Engineer: What chemical problem does this site pose?

Analyst: A binder has to cover exposed hydrophobic side chains on strands and loops while satisfying the charges and backbone groups around them. The target is a fibronectin type-III domain-containing protein from Macrostomum lignano. Every structure here is predicted, and every verdict on binding comes from scoring those models, not from measurement.

Engineer: Here is the target: MADSTNRQSAPTEALAEQLRIKELIPIGKPDSILLSWIRPSHVLPDKYIITYGAHVAKERVAGEIPGNRDTFQIINLKPNTRYFICITALKGNLHFETLVEARTRGSKGLSLFVAVKSFITSTKLVY

And here is the starting design, an 83-residue minibinder: MSREEREFEVLREAERLLIETALSQVLSLEQYEEKLRRFREIIEKLKKFSSEDAKEFLFAAEVFYRHTKQKYEREKEEARRRQ

Each step modifies the baseline, meaning the best design so far. What does Ser24→Thr do?

Analyst: The binder's loop residue Ser24 only grazes target Arg69 and Thr71. The score is essentially unchanged, so the baseline stays. Threonine makes no lasting contact, and a few packing contacts elsewhere drop out at no evident cost.

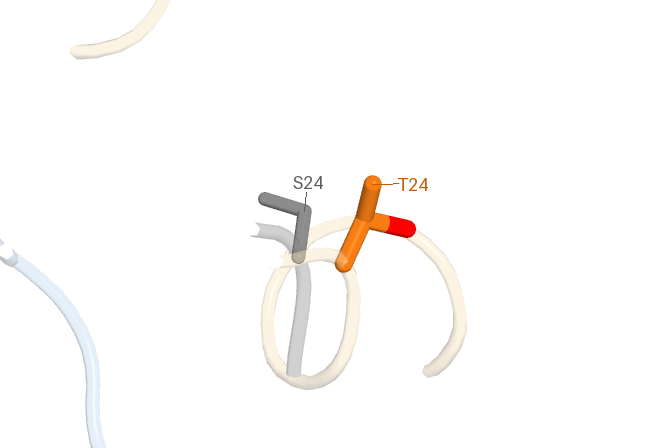
Ser24→Thr, with the old side chain gray and the new one orange; target residues, blue in these close-ups, are too distant to appear here. Throughout, dashed lines are the polar contacts of just the one model drawn; the text follows the consensus of the predictions, so the two can differ.

Engineer: And His67→Tyr, in helix 3?

Analyst: His67 hydrogen-bonds to target Glu23 and Ser36 and packs against Ile25, Trp37 and Ile38. The substitution is a predicted loss. The complex cannot be modelled reliably, perhaps because the longer ring does not fit among these polar partners.

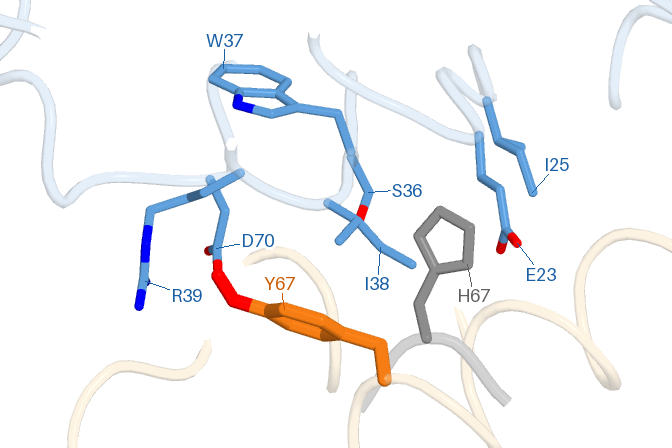
His67→Tyr beside target Glu23, Ser36, Trp37 and Ile38.

Engineer: What about Phe64→Tyr?

Analyst: Phe64, also in helix 3, rests on target Ile27 and Ser36. Tyrosine is predicted to be tolerated, without displacing the baseline. It keeps the same partners, so the added hydroxyl seems to contribute little.

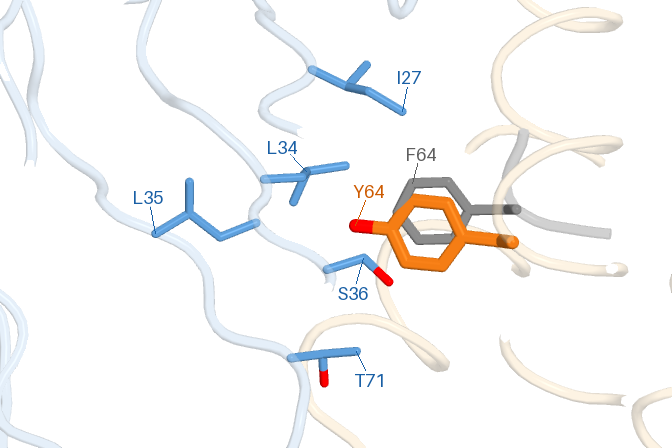
Phe64→Tyr with target Ile27, Leu34 and Ser36.

Engineer: How does Glu56→Phe fare?

Analyst: Glu56, early in helix 3, forms a salt bridge with target Arg105 and lies against Phe113. The variant is inferior by the score. No dependable binding arrangement emerges; the lost charge or the rigid ring could be responsible.

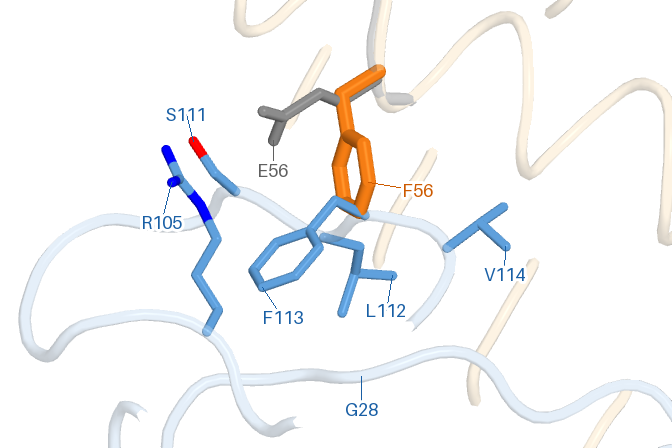
Glu56→Phe near target Arg105, Phe113 and Val114.

Engineer: What happens with Leu27→Glu?

Analyst: The binder's Leu27 sits in a loop and has no persistent contact with the target. This is a predicted gain, and Glu27 enters the baseline. Glutamate makes no such contact either, and a few contacts elsewhere disappear, so the interface does not explain the result. A charged side chain may simply suit this loop better.

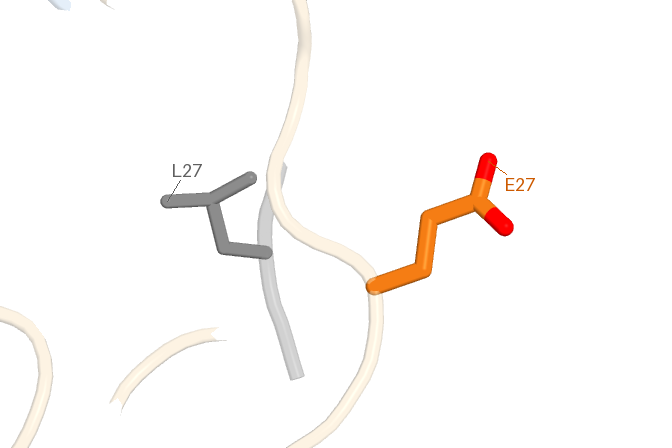
Leu27→Glu, with no target residue near enough to draw.

Engineer: Now take Leu18→Gln/Phe59→His/Phe64→Leu/Arg66→Ser.

Analyst: In this baseline, Leu18 of helix 1 packs against target Phe113. In helix 3, Phe59 has no steady partner, Phe64 covers target Ile27 and Ser36, and Arg66 pairs with Glu23. The set is predicted to be damaging. Gln18 scarcely reaches Phe113, His59 and Ser66 engage nothing, and Leu64 meets Ile25 and Ile27. Losing the salt bridge and some hydrophobic cover may matter, but no substitution can be singled out.

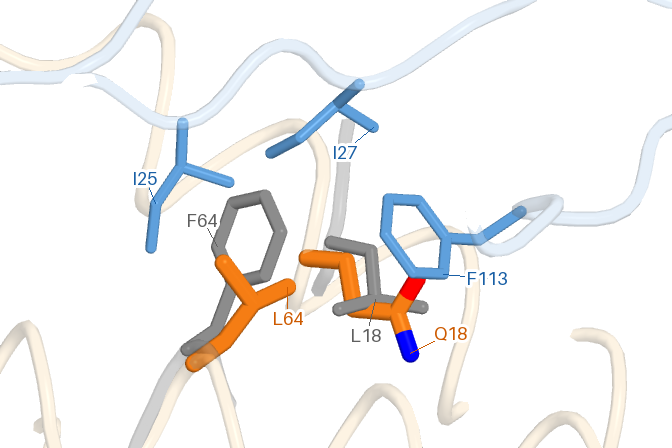
Phe64→Leu and Leu18→Gln with target Ile25, Ile27 and Phe113.

Engineer: What does Arg74→Tyr do?

Analyst: Arg74, late in helix 3, hydrogen-bonds to the backbone of target Pro40 but sits near another positive charge, Arg39. The score holds about level, and the baseline stands. Tyrosine packs against Ser41, so relief from repulsion may roughly offset the lost hydrogen bond.

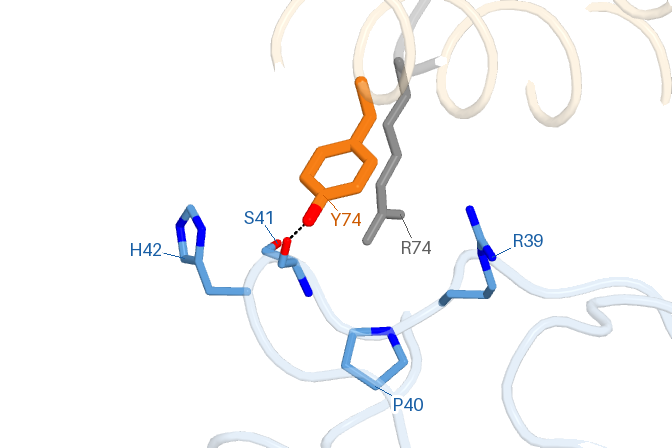
Arg74→Tyr beside target Arg39, Pro40 and Ser41.

Engineer: And His67→Asn?

Analyst: His67 here hydrogen-bonds to target Glu23 and Ser36 and leans on Trp37 and Ile38. The result is a large predicted loss. The binder's placement becomes uncertain, suggesting that with these neighbours a small amide cannot replace the ring.

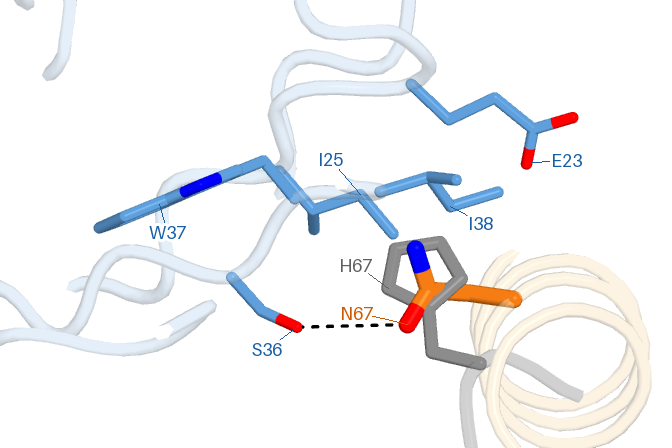
His67→Asn among target Glu23, Ser36, Trp37 and Ile38.

Engineer: What comes of Leu11→Glu/Leu23→Lys/Phe64→His?

Analyst: In helix 1, Leu11 has no regular partner and Leu23 packs against target Gln73, while Phe64 lies on Ile27 and Ser36. This variant is far inferior by the score, and it yields no trustworthy complex. Making these hydrophobic positions polar together plausibly weakens the binding face or the binder's fold.

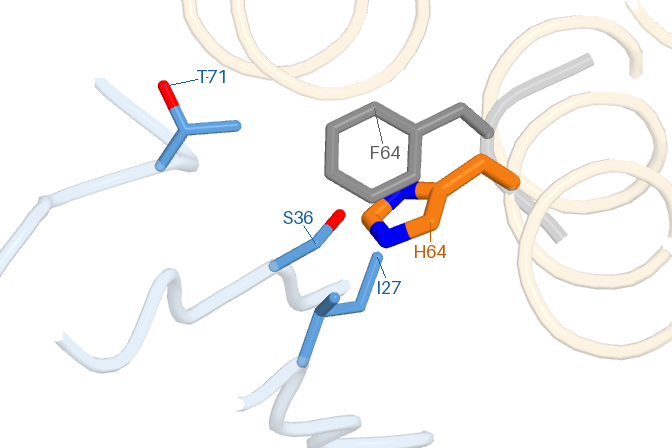
Phe64→His with target Ile27, Ser36 and Thr71.

Engineer: How about Thr21→His/Glu56→Asp/Phe59→Arg?

Analyst: Thr21, in helix 1, brushes target Thr71. Glu56 now only skims Arg105 and Val114, and Phe59 holds no contact. The combination is predicted to be severely damaging. The model cannot settle on a binding geometry, and such faint original contacts do not explain why.

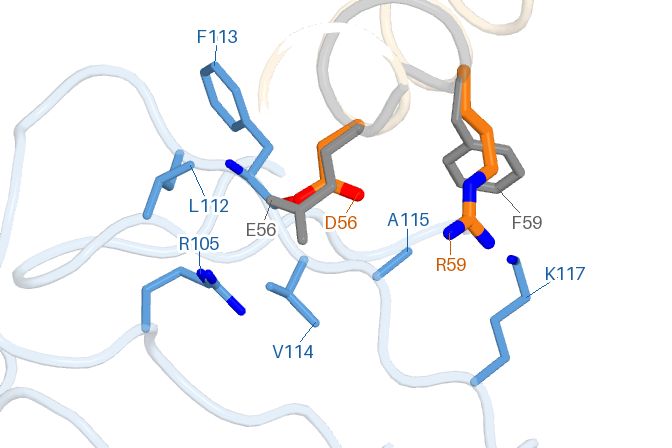
Glu56→Asp and Phe59→Arg near target Arg105, Phe113 and Val114.

Engineer: What does His67→Trp give?

Analyst: It replaces the histidine that bonds to target Glu23 and Ser36, and the predicted loss is large. There is no credible docked structure to inspect. Together with tyrosine, it suggests that bigger rings crowd this spot.

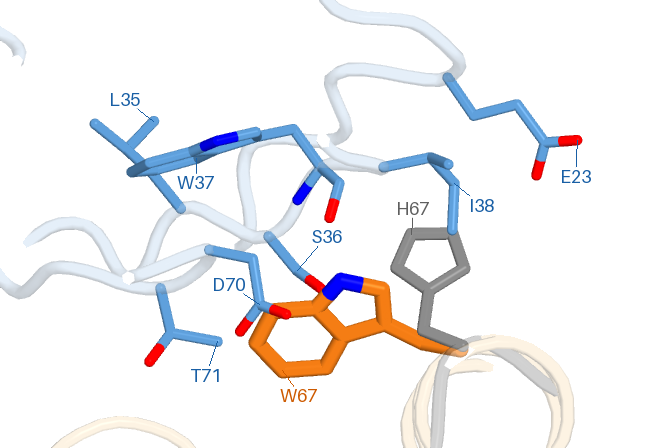
His67→Trp beside target Glu23, Ser36, Trp37 and Ile38.

Engineer: And Glu56→Gln?

Analyst: Glu56 has just its light touch on target Arg105 and Val114. By the score, glutamine is inferior. It packs against Phe113, while the binder's distant Arg74 loses its bond to target Pro40. The missing charge may count, but these contacts give no clear reason.

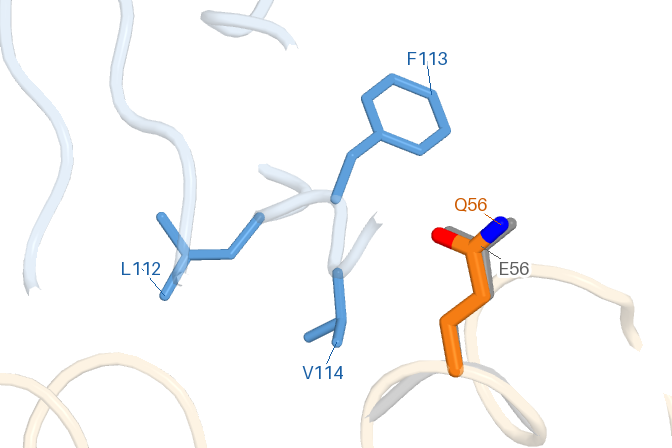
Glu56→Gln with target Leu112, Phe113 and Val114.

Engineer: What about Ile19→Glu?

Analyst: Ile19, in helix 1, hardly reaches target Lys29. The substitution is predicted to be neutral and is not kept. Glutamate forms a salt bridge with Lys29 and backbone hydrogen bonds appear elsewhere, but the binder's Phe57 leaves target Leu112. An exposed ion pair may barely repay the water it displaces.

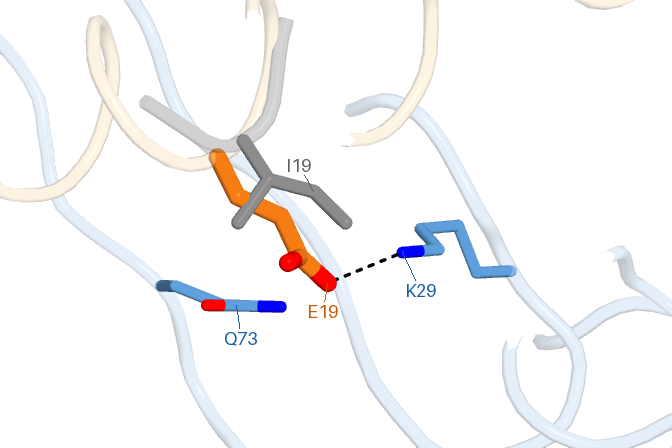
Ile19→Glu near target Lys29 and Gln73.

Engineer: How does Leu23→Ala/Glu56→Phe/Phe64→Ile do?

Analyst: Leu23 rests on target Gln73, Glu56 grazes Arg105 and Val114, and Phe64 covers Ile27 and Ser36. A heavy predicted loss follows, with no reliable placement of the binder. Phe56 is already unfavorable alone in the starting design, and shrinking the other side chains may compound that.

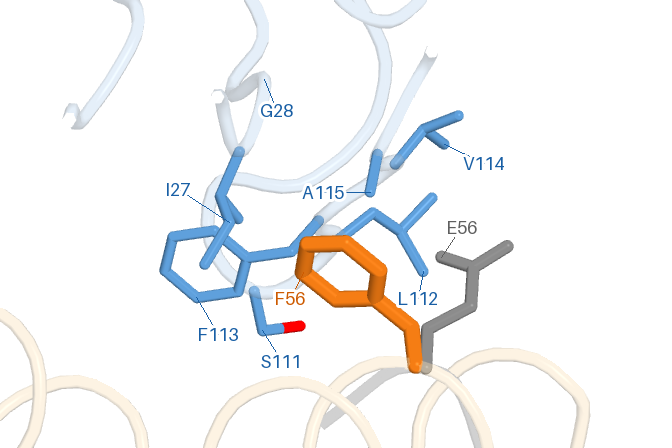
Glu56→Phe near target Leu112, Phe113 and Val114.

Engineer: What happens with His67→Asn/Lys71→Asn/Arg74→Tyr?

Analyst: These lie along one face of helix 3. His67 bonds to target Glu23 and Ser36, Lys71 forms a salt bridge with Asp70, and Arg74 bonds to Pro40 near Arg39. The variant is far superior by the score and becomes the baseline.

Asn67 hydrogen-bonds to Ser36 and the Glu23 backbone. Asn71 bonds to Asp70 and the backbone of Trp37 and Arg39, while Tyr74 lies across the target loop from Ile38 to Ser41. Short amides may let the helix sit snugly against that loop. Alone, Asn67 is a large predicted loss and Tyr74 neutral, so the gain appears to need Asn71 or the combination; Asn71 has no separate test.

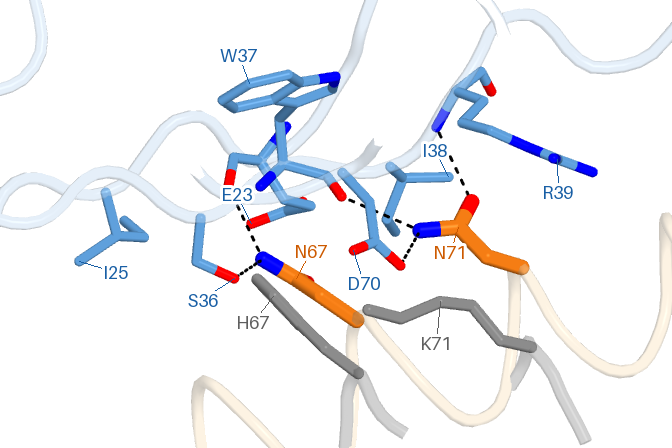
His67→Asn and Lys71→Asn with target Glu23, Ser36, Trp37, Arg39 and Asp70.

Engineer: And Leu23→Phe/Phe57→Met/Phe64→Met/Glu75→Arg?

Analyst: Leu23 now packs against target Leu34, Phe72 and Gln73. In helix 3, Phe57 meets Leu112, Phe64 spans Ile27, Leu34, Ser36 and Thr71, and Glu75 pairs with Arg39. The set is predicted to be strongly damaging. Phe23 keeps the same partners, but Met57 nearly loses Leu112, Met64 retains only Ile27 and Ser36, and Arg75 finds no partner. Charge reversal near Arg39 and thinner packing are both plausible causes.

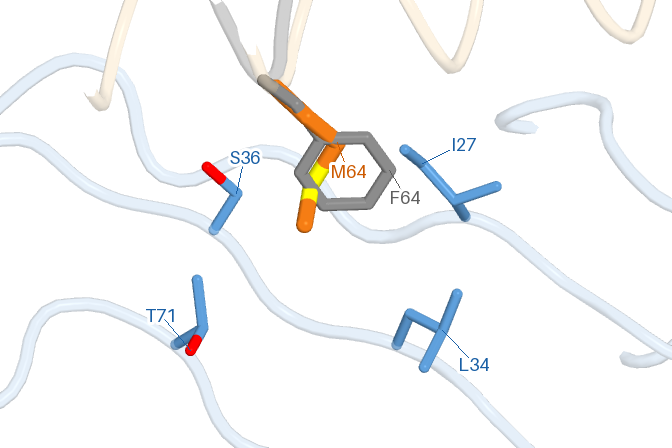
Phe64→Met with target Ile27, Leu34, Ser36 and Thr71.

Engineer: What about Glu56→Met/Phe57→Ile/Phe59→Leu/Phe64→Leu?

Analyst: Glu56 just brushes target Val114, Phe57 contacts Leu112, Phe59 is unengaged, and Phe64 has that broad contact around Ile27 and Leu34. This set is predicted to be advantageous and is carried forward. Met56 packs against Phe113, Leu59 against Val114, and Leu64 against Ile27 and Leu34, while Ile57 only skims Leu110. Aliphatic side chains may fit this hydrophobic patch better, though the credit belongs to the group.

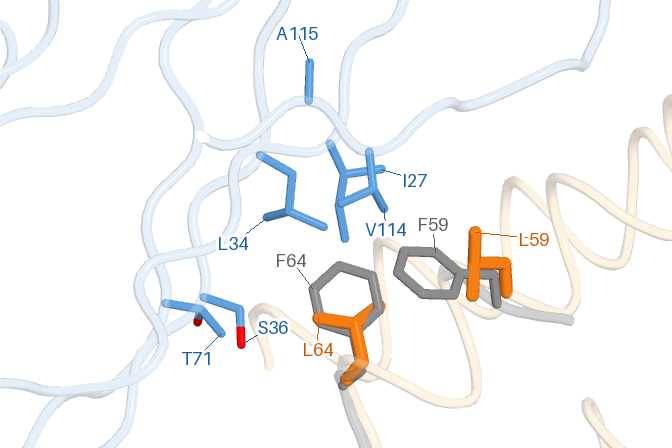
Phe64→Leu and Phe59→Leu with target Ile27, Leu34 and Val114.

Engineer: What does Ala22→Tyr do?

Analyst: Ala22, in helix 1, hydrogen-bonds through its backbone to target Thr71. Tyrosine brings a predicted loss. It packs against Leu34, Leu35 and Thr71 and bonds to the backbone of Leu35 and Phe72, but the binder's Leu23 loses its hold on Leu34, Phe72 and Gln73. The ring probably gains its contacts by pushing its neighbour away.

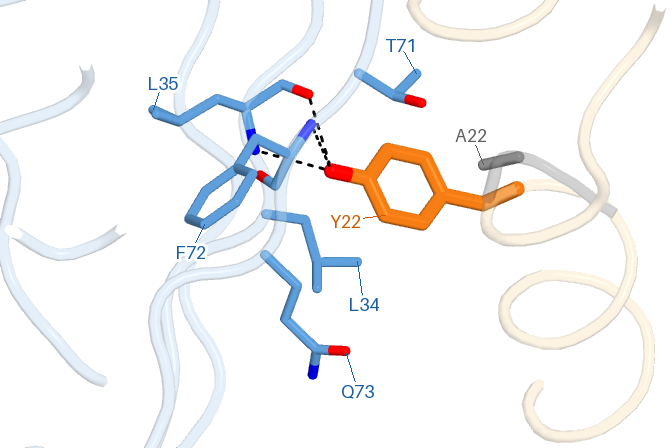
Ala22→Tyr with target Leu34, Leu35, Thr71 and Phe72.

Engineer: Which design is best overall?

Analyst: The one combining Leu27→Glu, His67→Asn/Lys71→Asn/Arg74→Tyr and Glu56→Met/Phe57→Ile/Phe59→Leu/Phe64→Leu. It is far superior to the start by the score, with a confidently predicted interface.

Its sequence is: MSREEREFEVLREAERLLIETALSQVESLEQYEEKLRRFREIIEKLKKFSSEDAKMILLAAEVLYRNTKQNYEYEKEEARRRQ

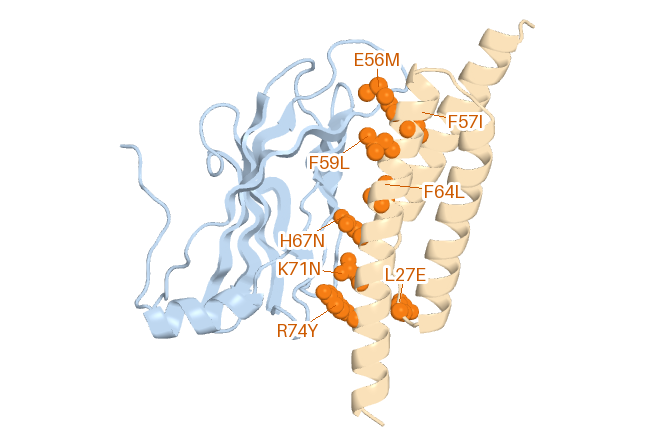
The whole final complex, with the target pale blue, the binder pale orange and the substituted side chains as orange spheres.

Engineer: So what does this target want from a binder?

Analyst: The predictions favor hydrophobic cover beside a fitted polar network. The binder's Met56, Leu59, Ala60, Val63 and Leu64 cover target Phe113, Val114, Ile27, Ile25 and Leu34. From helix 1, Phe8 and Leu11 meet Leu110, and a small residue at 22 appears to leave Leu23 room to pack.

On the polar side, they favor Asn67, Asn71 and Tyr74 as a set, with the amides bonding to target Ser36, Asp70 and exposed backbone, and the ring lying along the loop. The binder's Arg66 and Glu75 supply opposite charges for target Glu23 and Arg39. Glutamate is preferred to leucine at binder position 27, away from the interface.

The models argue against large rings at binder positions 22, 56 and 67, against Asn67 without its companions, and against making several hydrophobic positions polar at once. Extra contacts alone do not ensure a predicted gain.